# Side-chain swaps in a minibinder against a DUF3806 domain-containing protein

The target was a DUF3806 domain-containing protein from Hyphomicrobiales.

Target sequence: MSRPTNLADVARIARENASDFAMALDEFVDEFYLDHPDKAAQQRRLDPVPALVGDALIDAWIGAAGEHLAQRWGLQVPAWCHRPEHYALKDPAFFPPSRALRGILIVESPPAFRARLLFTRVEPLARARFPQGVPRAKVPLEWPPPEELREPAGARARKG

Starting binder sequence: MSEKERKQAELEMLLEAFSDFFKAEKELYTYFSEKGDEKNKKAVLSIYEKVNDAYVDYVLKNYF

Modelled complex:
Amino acid sequence: MSRPTNLADVARIARENASDFAMALDEFVDEFYLDHPDKAAQQRRLDPVPALVGDALIDAWIGAAGEHLAQRWGLQVPAWCHRPEHYALKDPAFFPPSRALRGILIVESPPAFRARLLFTRVEPLARARFPQGVPRAKVPLEWPPPEELREPAGARARKG
Amino acid sequence: MSEKERKQAELEMLLEAFSDFFKAEKELYTYFSEKGDEKNKKAVLSIYEKVNDAYVDYVLKNYF
Repeated sequence: MSRPTNLADVARIARENASDFAMALDEFVDEFYLDHPDKAAQQRRLDPVPALVGDALIDAWIGAAGEHLAQRWGLQVPAWCHRPEHYALKDPAFFPPSRALRGILIVESPPAFRARLLFTRVEPLARARFPQGVPRAKVPLEWPPPEELREPAGARARKG
Repeated sequence: MSEKERKQAELEMLLEAFSDFFKAEKELYTYFSEKGDEKNKKAVLSIYEKVNDAYVDYVLKNYF
């Protein structure tokens, strides 16, 4: 399987097998970060129009990632990010899915993710290759303590 | 300012207020934990759970 170089590649890979989406997205984000500080290269990774995967959650993640990366890194938001299929998720999705964290996730989730009903941590696309010298938009909350909030045993249902 | 812009500004103000609430709750929890004050530590957690549930329900219903 070819390494994804843009979000259109990520969408193509996910259309072939939805279980590859998370890994494909992560690989793309690593390449995006390695381009820093070359904004033109970063922009070229976002501009190709991804095919719609047809899974509301995956398509929401793709649109959120495109818009968020453009906003976070000072690029132009591609028009394709605003296609209605990227806003088709009907039920709020929380990452992680902990009930006790829902309020914190709504606060922390970046605007592009929140707008698509994706409630994530403050840096949902954090990778080890996040560029050095760029401030992270991170407010780590260790609150609330899990054992005292009767948090259910974790099940990872990551789709992106 | 449009109604959409007004609602978005209201949401942002609410999210900022709730962020301040979480920070204050964490500070109180830490304070009572360090003192070994189990009664007040549990009171802080009880308030957190009630506010979190009410806040999440309100925000999802009215802004999402």

All structures and changes in binding described here were predicted by computation, and none was measured.

## Y48I

Swapping Y48 in the binder's second helix for isoleucine made predicted affinity fall sharply. The tyrosine had hydrogen-bonded to the backbone of target A100 and rested against target W143, P144 and L149. Isoleucine reached only W143, and binder E25, L45 and N52 also lost contacts. A short, branched side chain probably could not span this part of the site. The starting design remained the current lead.

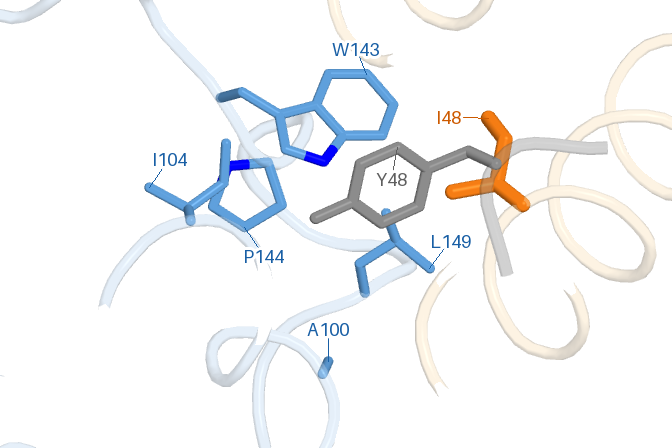
Y48I, with the old side chain in gray, the new one in orange, and target A100, I104, W143, P144 and L149 in blue. Dashes in these pictures mark polar contacts in a single prediction; the text follows the consensus of the predictions, so the two can differ.

## L15P

Predicted affinity fell with L15P, in the binder's first helix. Leucine had leaned on target R114, whereas proline met target V107 in a shifted pose. Binder F18 and F22 lost contacts along the target helix spanning G103 to V107, although new ones formed elsewhere. Proline lacks the backbone NH that a helix needs, so local distortion is a plausible cause.

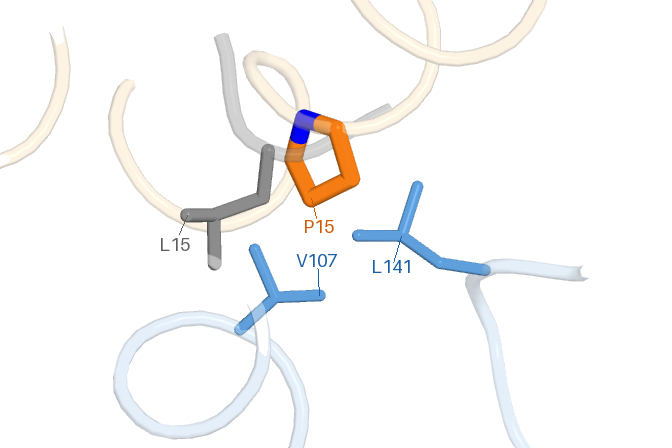
L15P near target V107 and L141, with the old binder laid onto the new pose.

## L45F

With L45F, in the second helix, predicted affinity rose, and this variant became the current lead. Leucine had touched only target W143, while phenylalanine also reached P144 and E148. Binder K26 gained contact with target L141 and a hydrogen bond to the E142 backbone, though binder F18 let go of target V107. The broader ring likely covered the target's W143 loop more fully.

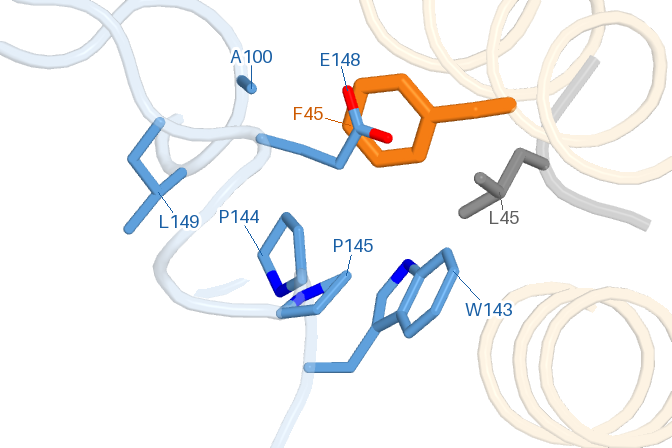
L45F beside target W143, P144, P145 and E148.

## Y48Q

Glutamine at binder position 48 caused a large fall in predicted affinity. It kept contact with target W143 but lost P144 and the hydrogen bond to the A100 backbone. Glutamine can form hydrogen bonds, but its flexible, polar side chain was apparently a poor substitute for the reach and flat surface of tyrosine.

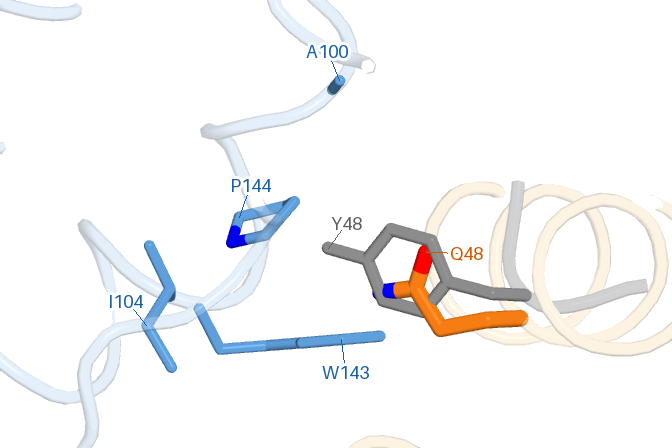
Y48Q among target A100, I104, W143 and P144.

## L60F

The L60F swap, near the end of the second helix, lowered predicted affinity. Leucine had nestled against target P92, I106 and F119, and phenylalanine retained only P92. Both side chains are hydrophobic, which suggests a problem of shape: the rigid ring may not have settled where leucine did.

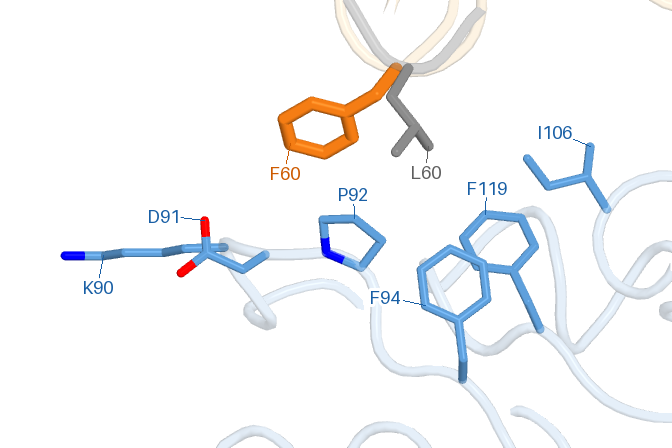
L60F with nearby target residues, including P92, F94, I106 and F119.

## Y48A

Cutting binder Y48 back to alanine made predicted affinity fall. Alanine only grazed target W143, the links to A100 and P144 disappeared, and binder N52 lost its hydrogen bond to the target R99 backbone. The penalty was smaller than with isoleucine or glutamine, a difference the contacts did not explain. All of these replacements pointed to a need for tyrosine's size and shape.

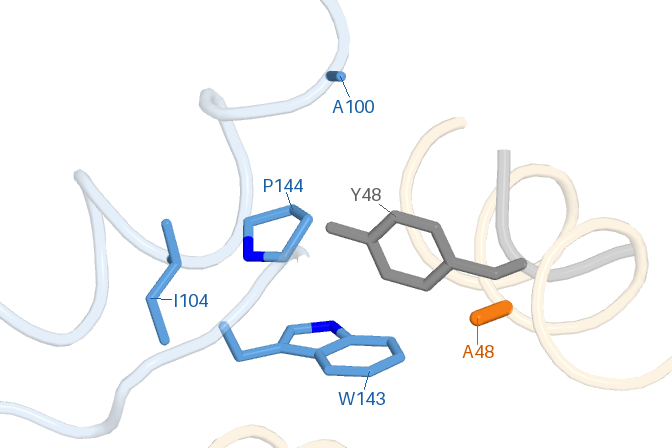
Y48A facing target A100, I104, W143 and P144.

## E49D

Predicted affinity held about level with E49D, in the second helix. The glutamate had no stable partner on the target, while the shorter aspartate formed a salt bridge with target R99. Other contacts rearranged, with binder K26 losing its hold on target L141 and E142, so gains and losses may have cancelled. The swap was not kept.

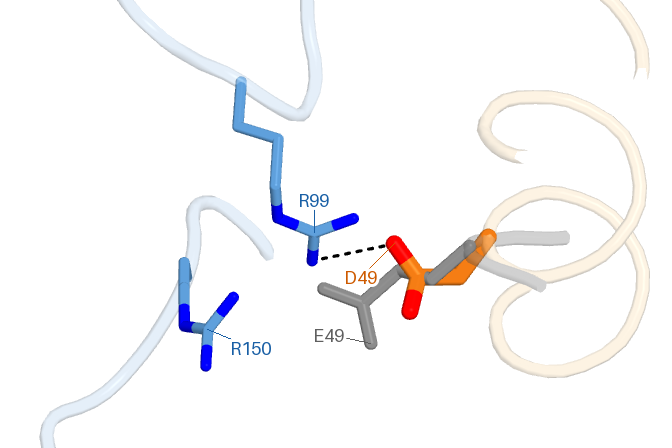
E49D next to target R99 and R150.

## L15M

Methionine at binder position 15 raised predicted affinity, making L15M+L45F the current lead. In the previous lead, L15 had touched only target V107. Methionine lay against I106, V107 and R114 together. Its long, unbranched side chain probably let it follow the surface across these target residues.

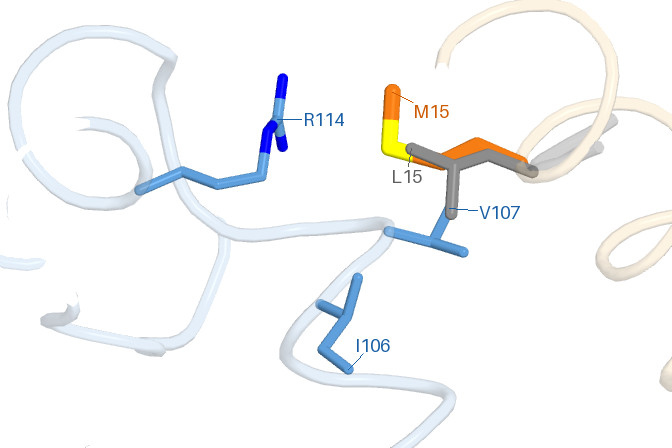
L15M alongside target I106, V107 and R114.

## M15F

Going on to phenylalanine with M15F made predicted affinity fall. The ring met the same target residues as methionine, I106, V107 and R114, so its own contacts did not explain the result. Binder V59 did lose contact with target I106, hinting that the stiffer side chain disturbed neighboring packing. Methionine stayed.

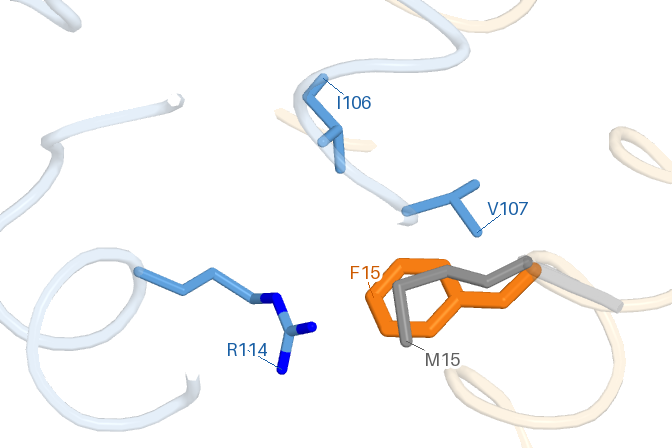
M15F against target I106, V107 and R114.

## K26L

The K26L swap in the first helix left predicted affinity essentially unchanged. Lysine had lain along target L141 and W143 and hydrogen-bonded to the E142 backbone, while leucine kept only L141. Binder Y29, F45 and Y48 also shed contacts, though Y48 gained one with target A100. The lysine's hydrogen bond seemed dispensable, but leucine offered no advantage and was not carried forward.

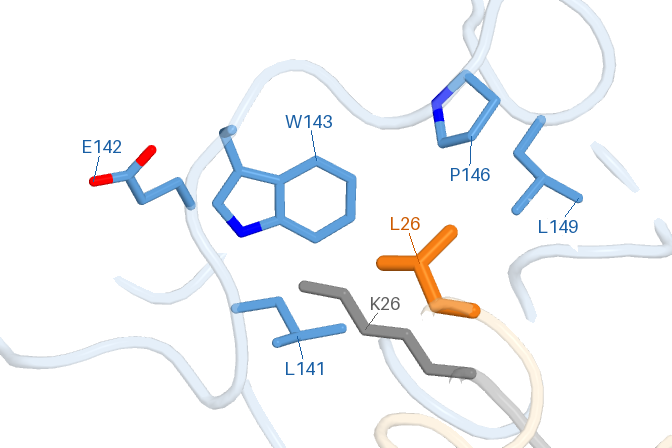
K26L near target L141, E142 and W143.

## L60G

Predicted affinity fell steeply when binder L60 became glycine. Leucine's contacts with target P92 and F119 vanished, and binder M15 lost target I106, which binder Y55 picked up. Glycine has no side chain to cover a hydrophobic patch and also tends to destabilize helices. Either effect could have contributed.

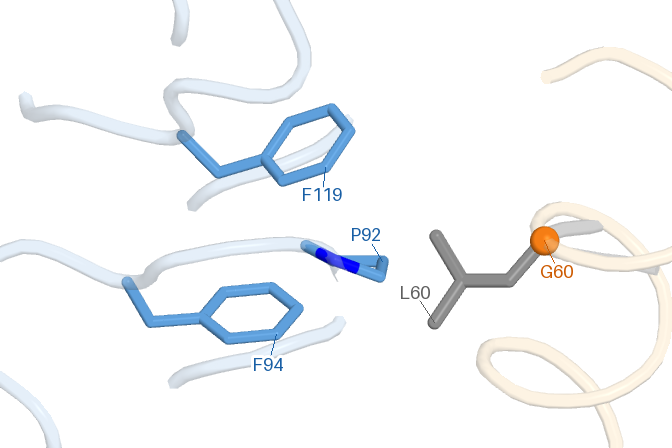
L60G opposite target P92, F94 and F119.

## K42G

Glycine in place of K42, in the second helix, made no real difference to predicted affinity. The lysine had formed a salt bridge with target E148, and glycine made no lasting contact. Ion pairs that compete with water often contribute little net energy, which may have been the case here. The current lead kept K42.

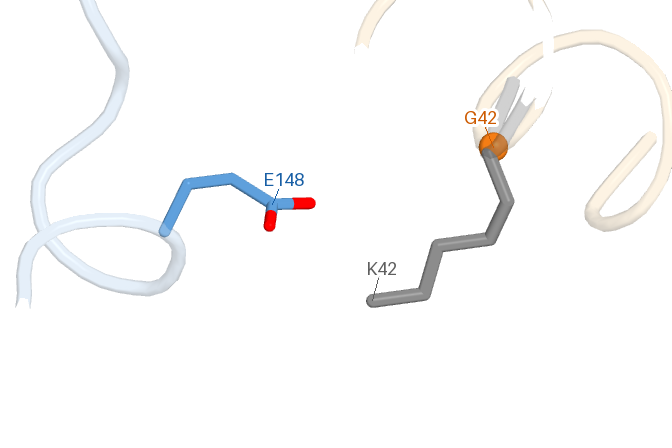
K42G shown with target E148.

## D53K

Reversing a charge in the second helix with D53K brought a large fall in predicted affinity. Aspartate had formed a salt bridge with target R99, whereas lysine found no stable partner, and binder Y48 lost contact with target P144. Besides removing an attraction, the swap put a positive charge near an arginine, so repulsion was a likely contributor.

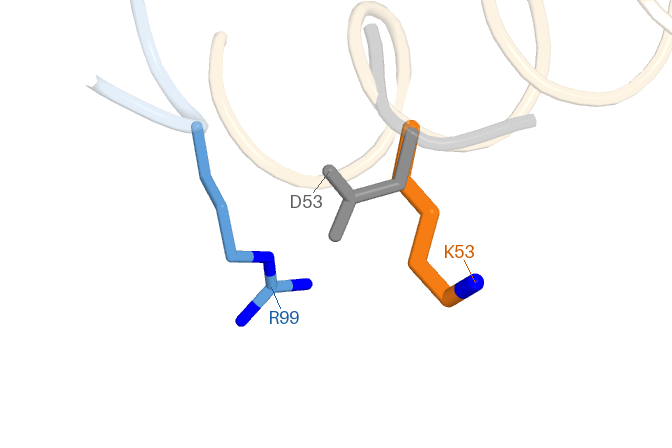
D53K across from target R99.

## K42H

Predicted affinity stayed about the same with K42H, and the current lead was unchanged. Histidine replaced the salt bridge to target E148 with a hydrogen bond to the same residue. Since lysine, histidine and glycine all fared alike, binder position 42 appeared to contribute little.

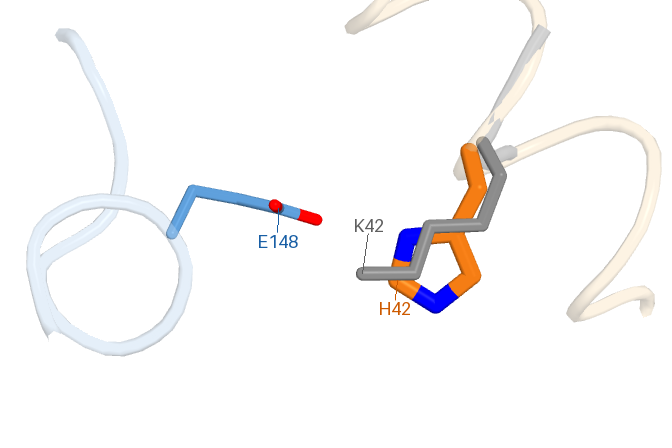
K42H beside target E148.

## L60V

Shortening binder L60 to valine lowered predicted affinity. Valine still touched target P92 but no longer reached F119, and binder Y48 traded target P144 for A100. With phenylalanine and glycine also falling behind, leucine seemed to have the length and shape needed to bridge P92 and F119.

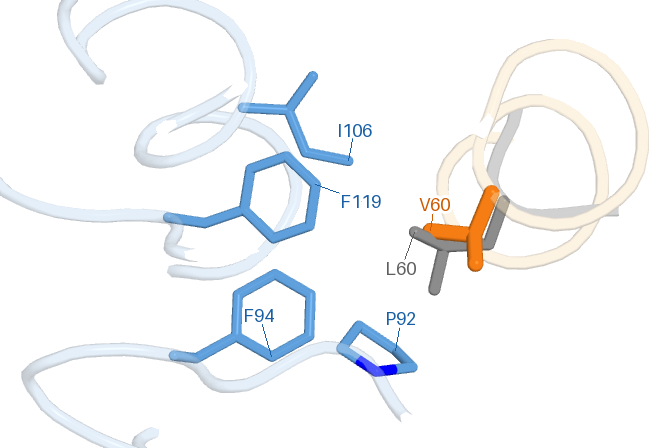
L60V among target P92, F94, I106 and F119.

## F64K

At the binder's C-terminus, F64K made predicted affinity fall. Phenylalanine had rested against target R114, L117 and F119, and lysine held on to L117 alone. The swap probably gave up useful hydrophobic packing while bringing a positive charge close to R114. Even a terminal loop residue can be a working part of an interface.

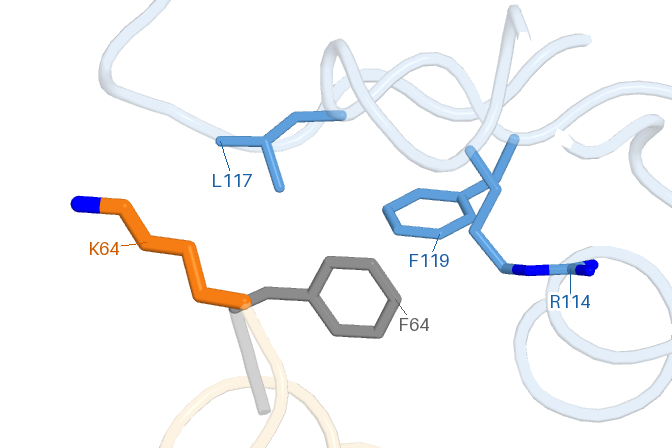
F64K near target R114, L117 and F119.

## D53S

Serine at binder position 53 left predicted affinity roughly where it was and was not adopted. The salt bridge to target R99 disappeared, with no steady contact in its place. This helps in reading D53K: because the bridge could be lost at little cost, the lysine's penalty more likely came from its positive charge or its bulk.

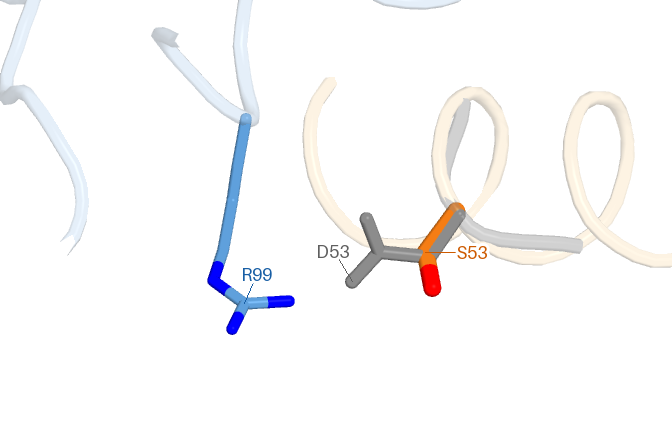
D53S shown with target R99.

## F22A

Predicted affinity rose when F22, in the first helix, was trimmed to alanine, and L15M+F22A+L45F became the current lead. The ring had pressed on target G103, I104 and W143, while alanine only brushed I104, L141 and W143. The contacts alone did not account for the gain. One possibility is that phenylalanine crowded the space between the target's helix and its W143 loop.

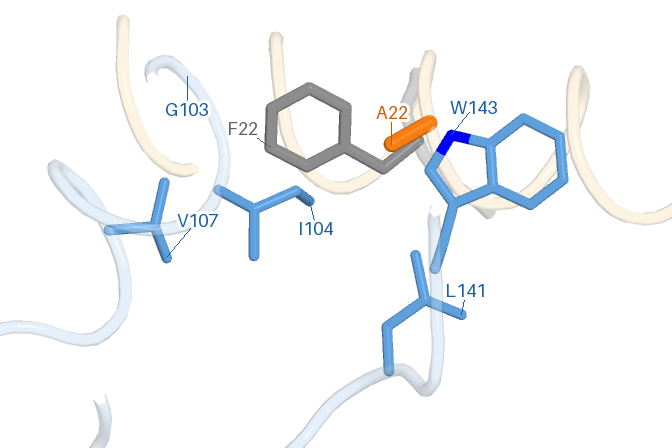
F22A amid target G103, I104, V107, L141 and W143.

## F18Y

Adding a hydroxyl with F18Y, in the first helix, had no clear effect on predicted affinity. Tyrosine preserved the contacts with target G103 and I104, added V107, and hydrogen-bonded to the I104 backbone. The new bond may only have repaid the cost of taking the hydroxyl out of water. F18 was retained.

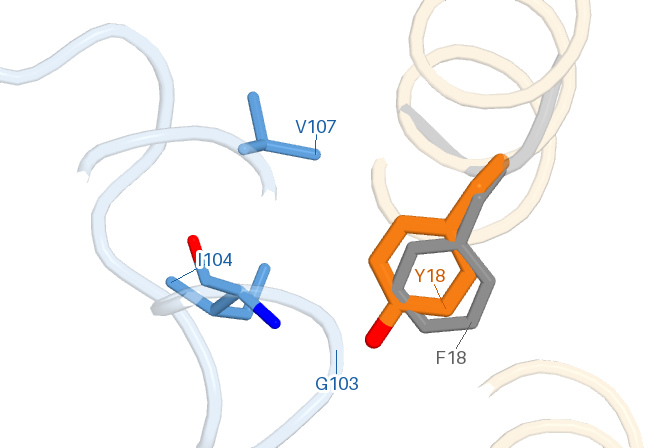
F18Y against target G103, I104 and V107.

## The final design and what this target wants

The best variant overall was L15M+F22A+L45F. Its predicted affinity was far above that of the starting design, and its interface was modelled with confidence.

Final binder sequence: MSEKERKQAELEMLMEAFSDFAKAEKELYTYFSEKGDEKNKKAVFSIYEKVNDAYVDYVLKNYF

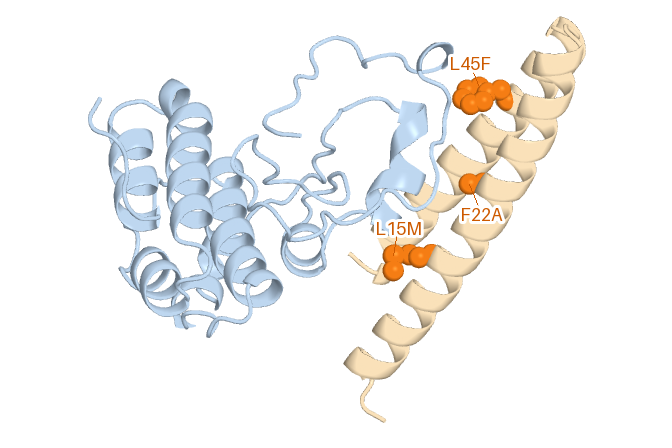
The whole final complex, with the target in pale blue, the binder in pale orange and the side chains of L15M+F22A+L45F as orange spheres.

Around target W143 and P144, the predictions favored aromatic binder side chains: phenylalanine at 45 and tyrosine at 48. The final model kept Y48 against both residues without its earlier hydrogen bond to A100, so the ring may matter more than that bond. Nearby, binder position 22 did better with alanine than with a bulky ring.

Elsewhere they favored hydrophobic side chains of a particular shape: methionine at binder position 15 against target I106, V107 and R114, leucine at 60 between target P92 and F119, and phenylalanine at 64 against target R114, L117 and F119. The polar contacts tested at binder positions 18, 26, 42, 49 and 53 could be gained or lost with little predicted effect, provided position 53 did not become lysine.

The choices to avoid in the binder, according to the predictions, were lysine at 53 or 64 near the target's arginines, proline or phenylalanine at 15, smaller nonaromatic residues at 48, and either shrinking leucine 60 or replacing it with phenylalanine.